Engineer: The target is the disulfide bond formation protein DsbA from Rhodobacterales: MTTALPQSAIEVTIVSDVMCPWCIIGYRQLEQAMADTGINASIRWEPFELNPDMPVTGQNTSEHIQQKYGSTPEQSEQSRAQMKTLGESLGFAFNWTPKTHMWNTFITHQLLEFALSEGKQHQLKLALFEAHFTDQRDLSQTDVLVDIAATVGLDTDKAKRIIESGELGAITREKQQYWQARGITGVPSMIFGGKYLVTGAQGVAAYTDILKRTAAEAATV

The starting design is a 67-residue minibinder: MKTLVEELEELFEKLEVSEKGYKKLRKEEKRLSKKYGADAMYLFFSYLYQYKKKNNVDPSAFIFKFE

Here is the predicted structure of the unmutated complex.
């Protein structure tokens, strides 16, 4: 008979936006690090909007980047090619096209809050990444969002009500303000064990190191 | 008069492979996000990725304490 309890429950909070390609890259790198080390983490996703002023109808990605940053189409394409190659090595497909849009994500964060209360947040977050980046679905459409929610086992009537009513808007804004007040200015921002911050997608080796460090510190309490 | 791309090129060209350089980079991340908006970090992280590959940067260089 063994009575030993594992001290392996590491909490990782990921401040993220669905429109952020470095967020899914970073998560896949963390996932690989968890598999490599055997250290599991309890993942909680937290809201951040890269473009809070994005129109409800969205904006073409190339047009948005040129208008906001002044970067050339060539510079933007080089960055996307880099991410596409990196994604392929992690088993994630970025299927950008000239028609790809950026969408307002405020509703998706509300849906993620609903999914959290239903124990489905992680699955929904991953499904939203795939729907946007891989499948090129229009995340501005209620019926698309409800369909995505259904694929992870959420009640579709409740999901539709959440989307149409905006009732989770206030809690979503409170969470966004909380993270901004704590110095989170970009995504992904991953917080390990409440103690260590890693910004940006830093690679499997970095996540391996911080997982081991965090687990070792939890074991010595 | 500098564009975001010009600022990024200058920053990463001069960035020291050292703890001092990595702390500067963290400050620059915050500054550039405030100046250009948060989705400018899409380009910032692309430049950082290439910098780390080119300079064989310690994997743990960008782990910081969280308050």
């Amino acid at each position: 008979m063994t009575t030993a309890l594992p001290q392996s429950a590491i909490e990782v909070t990921i401040v993220s936006d669905v429109m952020c390609p470095w967020c899914i890259i970073g998560y896949r790198q963390l996932e690989q690090a968890m598999a490599d080390t055997g250290i599991n983490a309890s993942i909680r996703w937290e809201p951040f909007e890269l473009n809070p002023d994005m129109p409800v109808t969205g904006q073409n990605t190339s047009e948005h980047i040129q208008q906001k940053y002044g970067s050339t189409p060539e510079q933007s394409e080089q960055s996307r090619a880099q991410m596409k190659t990196l994604g392929e090595s992690l088993g994630f497909a970025f299927n950008w096209t000239p028609k790809t849009h950026m969408w307002n994500t405020f509703i998706t964060h509300q849906l993620l809050e609903f999914a959290l209360s239903e124990g489905k947040q992680h699955q929904l977050k991953l499904a939203l990444f795939e729907a946007h980046f891989t499948d090129q679905r229009d995340l501005s459409q209620t019926d698309v969002l409800v369909d995505i929610a259904a694929t992870v086992g959420l009640d579709t009537d409740k999901a539709k009500r959440i989307i149409e009513s905006g009732e989770l808007g206030a809690i979503t804004r409170e969470k966004q303000q909380y993270w901004q007040a704590r110095g989170i200015t970009g995504v992904p921002s991953m917080i390990f064990g409440g103690k260590y911050l890693v910004t940006g997608a830093q690679g499997v080796a970095a996540y391996t190191d911080i997982l081991k460090r965090t687990a070792a510190e939890a074991a010595t309490v | 008069m500098k564009t975001l791309v010009e600022e990024l090129e200058e920053l990463f060209e001069k960035l020291e492979v050292s703890e001092k350089g990595y702390k500067k980079l963290r400050k620059e991340e915050k500054r550039l996000s405030k100046k250009y908006g948060a989705d400018a970090m899409y380009l910032f992280f692309s430049y950082l990725y290439q910098y780390k590959k080119k300079n064989n940067v310690d994997p743990s260089a960008f782990i910081f304490k969280f308050e």

Where do they meet?

Analyst: The binder's third helix lies against target W22 and Y69, with binder D39 hydrogen-bonding to target N51, H64 and Y69. Its second helix reaches target T185 and T199, and its tail pairs with the target strand carrying K195 and L197. All structures here, and all verdicts on binding, are computed rather than measured.

Engineer: Does the variant with Y to P at position 36 bind less well than the starting design?

Analyst: Yes, it is predicted to bind far less well. Y36 only grazes target K68 and Y69, yet with proline no reliable pose emerges. Proline lacks a backbone NH and probably disrupts the second helix.

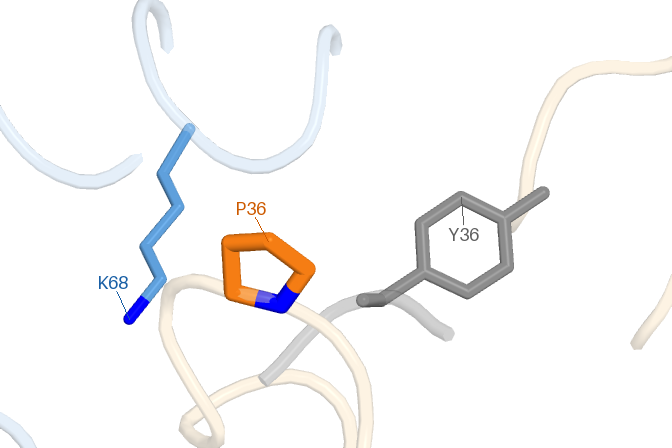
Y to P at position 36, overlaid on the earlier pose near target K68, with the old side chain gray, the new one orange and target residues blue. The close-ups each come from a single predicted structure, whose polar contacts are dashed; the discussion ignores those that don't recur across predictions.

Engineer: Does F to D at position 66 weaken binding?

Analyst: Yes, severely, in the prediction. This tail phenylalanine rests against target W179, R182, I191, Y196 and L197. Aspartate leaves no dependable pose, plausibly because a charge is costly in that largely hydrophobic pocket.

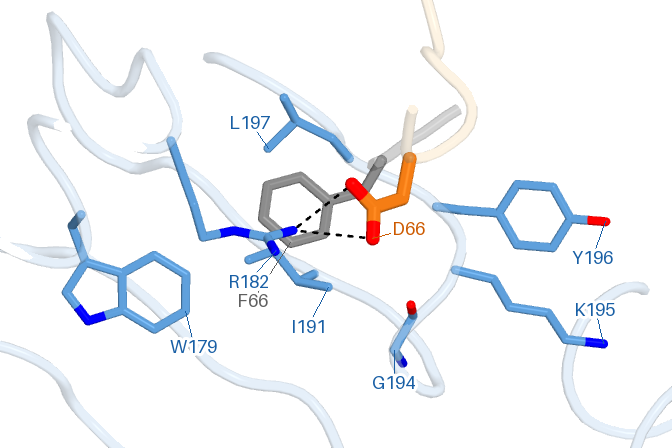
F to D at position 66, with target W179, R182, I191 and Y196.

Engineer: Would E to L at position 29, plus K to D at 65, improve our hit?

Analyst: No, a large predicted setback. Leucine forfeits the second helix's hydrogen bond to target T199, and binder A40 stops packing against target Y69. Tail position 65 only brushes the target either way. The lost bond may matter, but the mutations aren't separated.

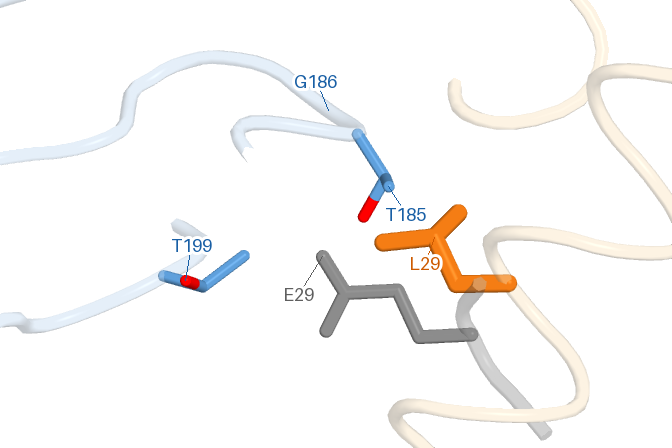
E to L at position 29, with target T185, G186 and T199.

Engineer: Would M to L at position 41 hurt how the binder sticks?

Analyst: No, it should help, by the prediction, and this becomes the working design. In the third helix, methionine packs against target G186, whereas leucine just skims T185 and G186. Binder E29 gains packing on target T199, while binder A38 and L43 lose some. These contacts don't clearly explain the gain.

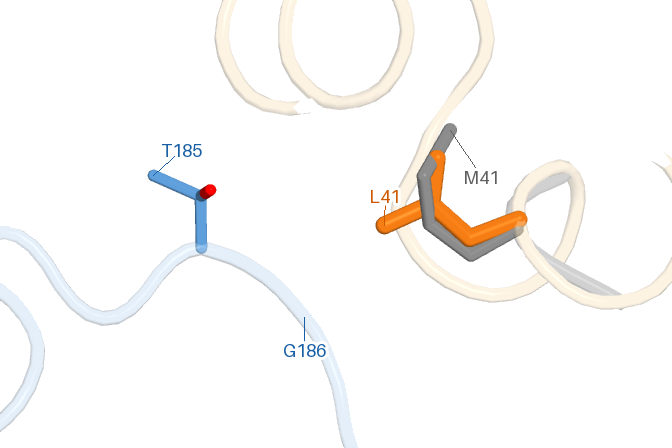
M to L at position 41, with target T185 and G186.

Engineer: With L to I at position 43 and F to L at 66, would it hold on more firmly?

Analyst: No, less firmly, as modelled. Isoleucine in the third helix picks up target Y69, but L66 loses target W179, Y196 and L197. New contacts from the first helix evidently don't compensate. Either mutation could be responsible.

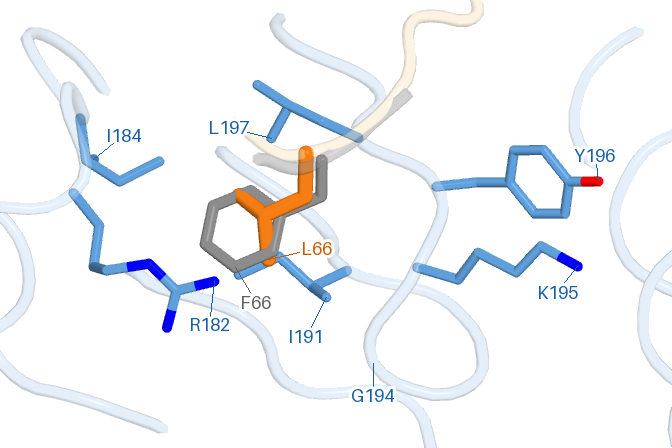
F to L at position 66, with target R182, I191 and K195.

Engineer: Would the variant with E to W at position 29 bind better or worse?

Analyst: Far worse, the prediction says. E29 hydrogen-bonds to target T199 and packs against it; tryptophan yields no credible pose. Both replacements here remove the carboxylate, suggesting this spot prefers a hydrogen-bond acceptor.

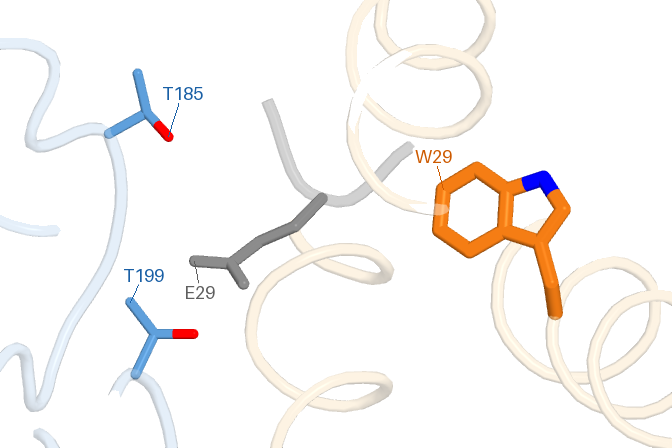
E to W at position 29, overlaid on the earlier pose near target T185 and T199.

Engineer: Does the variant with Y to Q at position 36 and I to Y at 63 bind less well?

Analyst: Yes, far less well in the model, with no trustworthy pose. Y36 makes only glancing contact, while tail residue I63 nestles among target Y196, V198 and I210. Tyrosine may crowd that patch, though glutamine could share the blame.

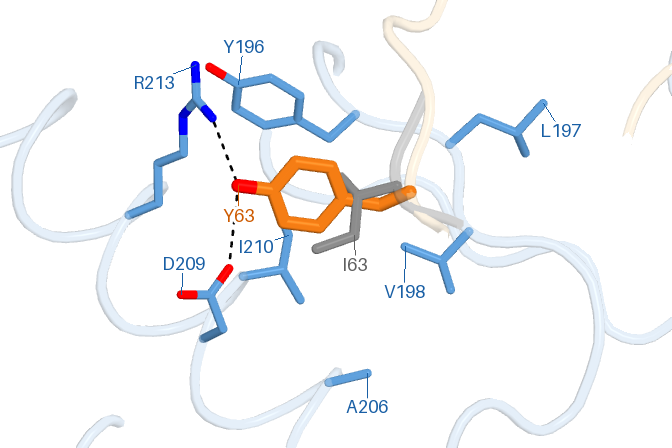
I to Y at position 63, with target Y196, V198 and I210.

Engineer: Does R to H at position 26, together with Y to E at 42, weaken binding?

Analyst: No, it is predicted to strengthen it, and both mutations join the working design. Position 26, in the second helix, stays marginal. In the third helix, E42 trades tyrosine's packing on target I65 and S79 for P21, W22 and M83, keeps the backbone hydrogen bond to W22, and forms a salt bridge with R80. That charge pairing is a plausible contributor, but neither mutation is tested alone.

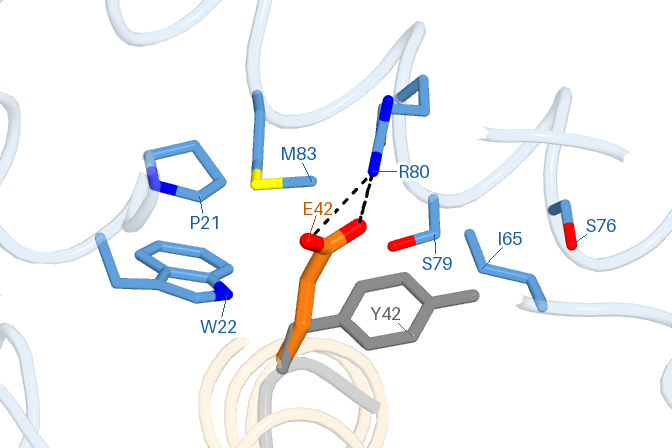
Y to E at position 42, with target P21, W22, R80 and M83.

Engineer: Would Y to F at position 36 improve our hit?

Analyst: No, the predicted change is lateral, so the tyrosine stays. In this working design Y36 packs against target Y69. Phenylalanine does too, adding a backbone hydrogen bond, so the hydroxyl seems dispensable.

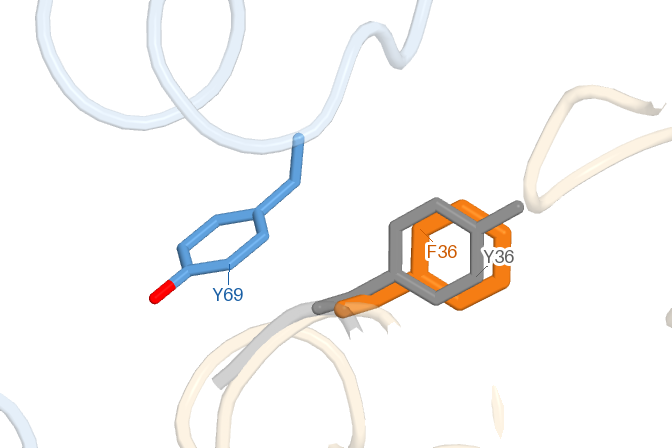
Y to F at position 36, with target Y69.

Engineer: Would F to L at position 66, on its own, hurt binding?

Analyst: No, the prediction shows no real effect, and we keep F66. Leucine retains packing on target I191 and the backbone bond to K195, while binder K65 gains target Y196. A smaller hydrophobe apparently suffices. That casts suspicion on I43 in the earlier pair, although the working design has changed since.

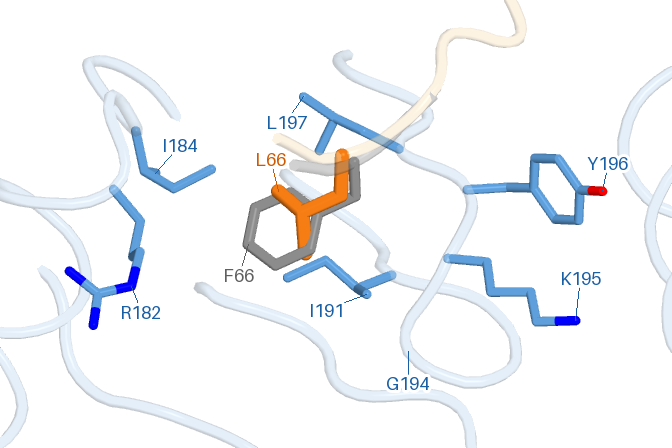
F to L at position 66, with target I191, K195 and Y196.

Engineer: With L to E at position 4, would it hold on more firmly?

Analyst: No, about as firmly as before, computationally. This first-helix leucine packs against target Y69 and glutamate hardly reaches it, so the contact seems to contribute little. L4 stays.

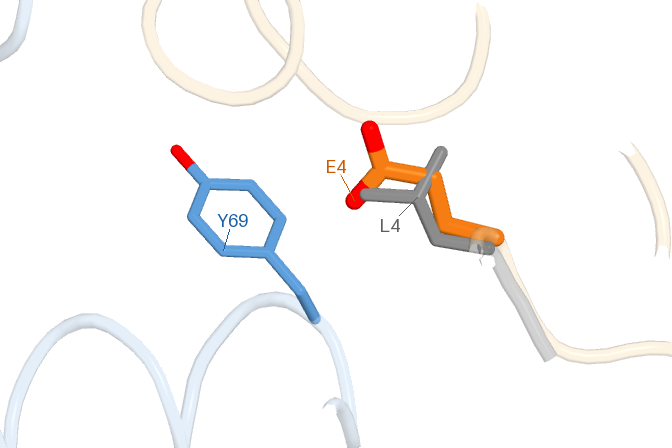
L to E at position 4, with target Y69.

Engineer: Would the variant with V to D at position 5 and A to W at 40 bind better or worse?

Analyst: Much worse, as predicted. In the first helix, D5 keeps contact with target Q75 and adds a hydrogen bond to S71. In the third, W40 loses alanine's packing and backbone bond with target Y69. Binder E29 and S33 also lose their bonds to target T199 and T185. Tryptophan's bulk may shift the binder, but its effect isn't isolated.

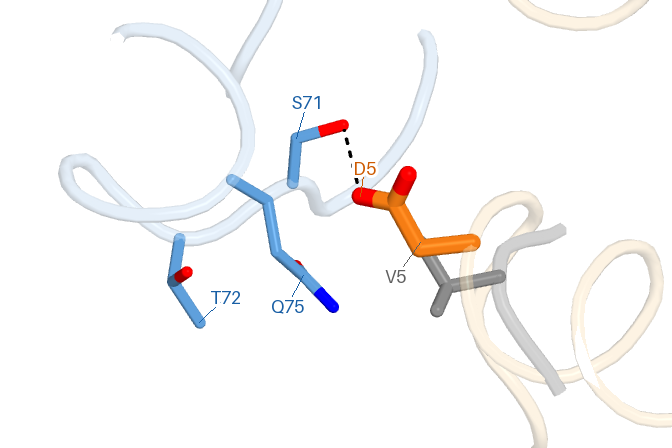
V to D at position 5, with target S71, T72 and Q75.

Engineer: Does the variant with P to R at position 59 and F to K at 66 bind less well?

Analyst: Yes, less well in the prediction. In the tail, arginine gives up proline's packing on target A205 and A206. K66 keeps the backbone bond to target K195 but brings a positive charge near R182. Repulsion, lost packing or both could account for it.

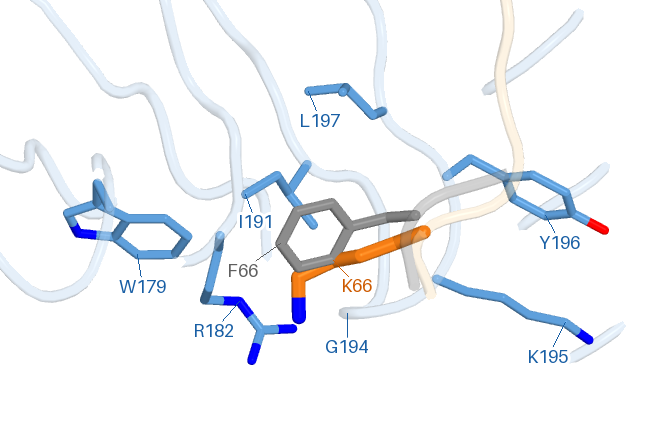
F to K at position 66, with target W179, R182, I191 and K195.

Engineer: Does S to F at position 46 weaken binding?

Analyst: No, predicted binding looks unaffected, and S46 stays. This third-helix position swaps a hydrogen bond to target S79 for packing on W22, S79 and Q82, while binder V5 and Y49 lose some contact. The gains and losses may cancel.

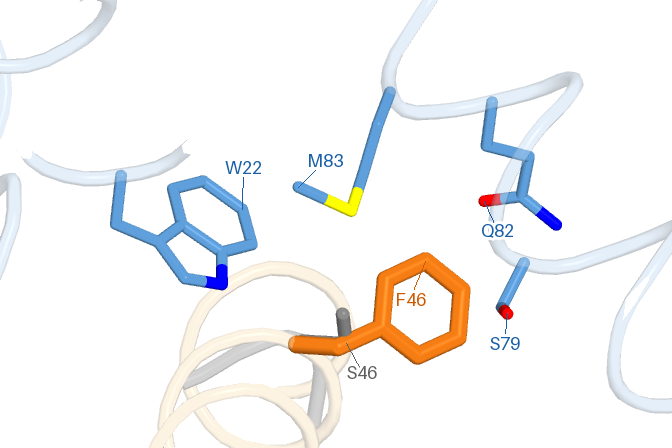
S to F at position 46, with target W22, S79 and Q82.

Engineer: Would Y to T at position 49 improve our hit?

Analyst: No, it's modelled as a lateral move, so Y49 remains. Tyrosine reaches from the third helix to target W22, Q82 and L86; threonine keeps only Q82. The ring's extra packing appears inessential.

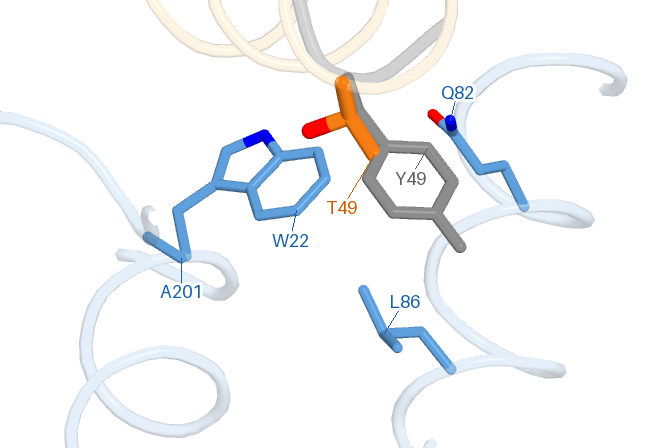
Y to T at position 49, with target W22, Q82 and L86.

Engineer: Would L to Q at position 48 hurt how it sticks?

Analyst: No, it is expected to help, and it enters the working design. This third-helix leucine scarcely meets target Q202, whereas glutamine hydrogen-bonds to it. Giving that polar side chain a matching partner likely explains the gain.

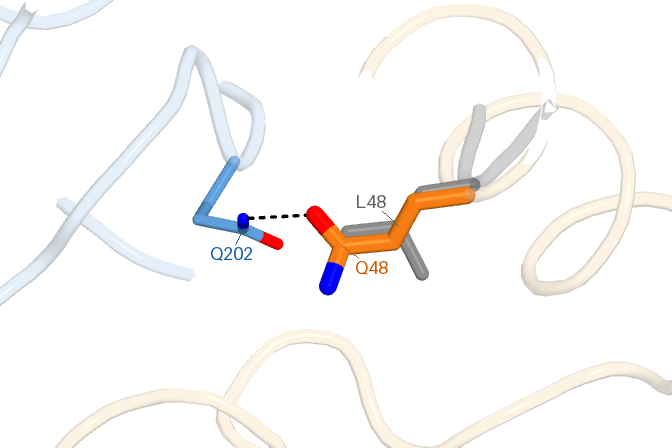
L to Q at position 48, with target Q202.

Engineer: With Y to W at position 36, would it hold on more firmly?

Analyst: No, about as firmly, by the prediction, so Y36 stays. Tryptophan packs against target Y69 as tyrosine does. All three aromatics seem to serve here.

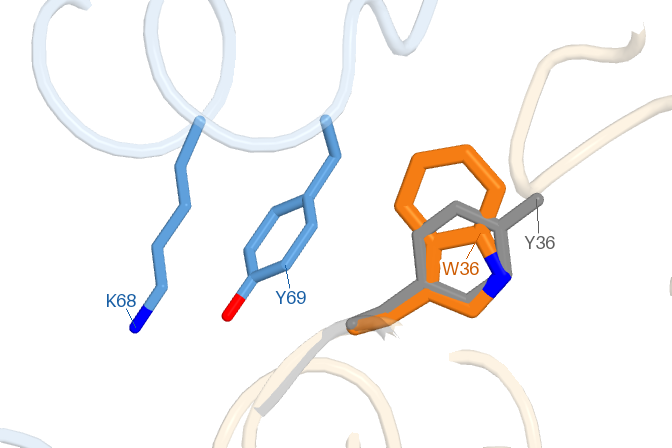
Y to W at position 36, with target K68 and Y69.

Engineer: Would the variant with S to N at position 46 bind better or worse?

Analyst: Neither; it's predicted to be about the same, and isn't kept. Asparagine preserves the hydrogen bond to target S79, adds one to Q82 and packs on W22. Binder Q50 also bonds to target Q82, but binder E42 loses its salt bridge with target R80, possibly offsetting these additions.

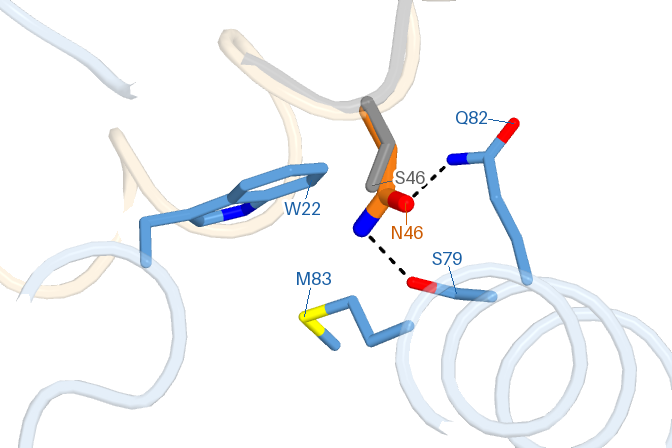
S to N at position 46, with target W22, S79 and Q82.

Engineer: Which design comes out best overall?

Analyst: The one carrying R to H at position 26, M to L at 41, Y to E at 42 and L to Q at 48. It has a confidently modelled interface and is predicted to bind far better than the start: MKTLVEELEELFEKLEVSEKGYKKLHKEEKRLSKKYGADALELFFSYQYQYKKKNNVDPSAFIFKFE

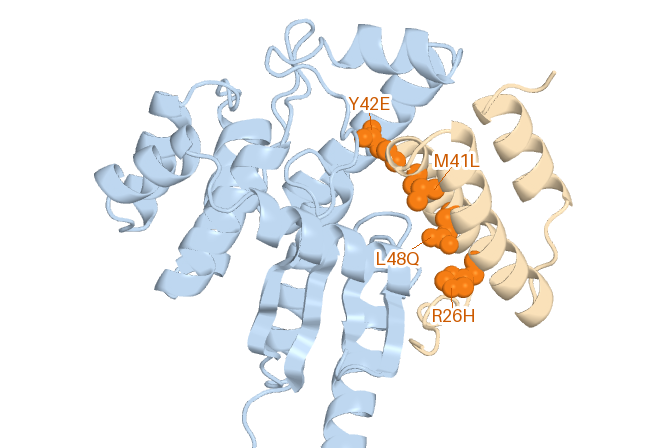
The final complex, with the target pale blue, the binder pale orange and side chains that differ from the start as orange spheres.

Engineer: So what does this target want from a binder?

Analyst: The predictions favor matched polar partners: binder E29 for target T199, Q48 for target Q202 and, less certainly, E42 for target R80. They favor an aromatic at binder position 36 beside target Y69, leucine over methionine at 41, and a hydrophobe at 66 against target I191. Binder A40 and I63 look worth keeping, though each changes only in a pair. Binder D39's hydrogen bonds and the tail's backbone pairing persist in the final design, without a direct test.

Binder positions 4, 46 and 49 tolerate the substitutions tried, and extra contacts alone promise no gain. The predictions argue against proline at 36, large hydrophobes at 29 and charge at 66, and more tentatively against added bulk at 40 or 63.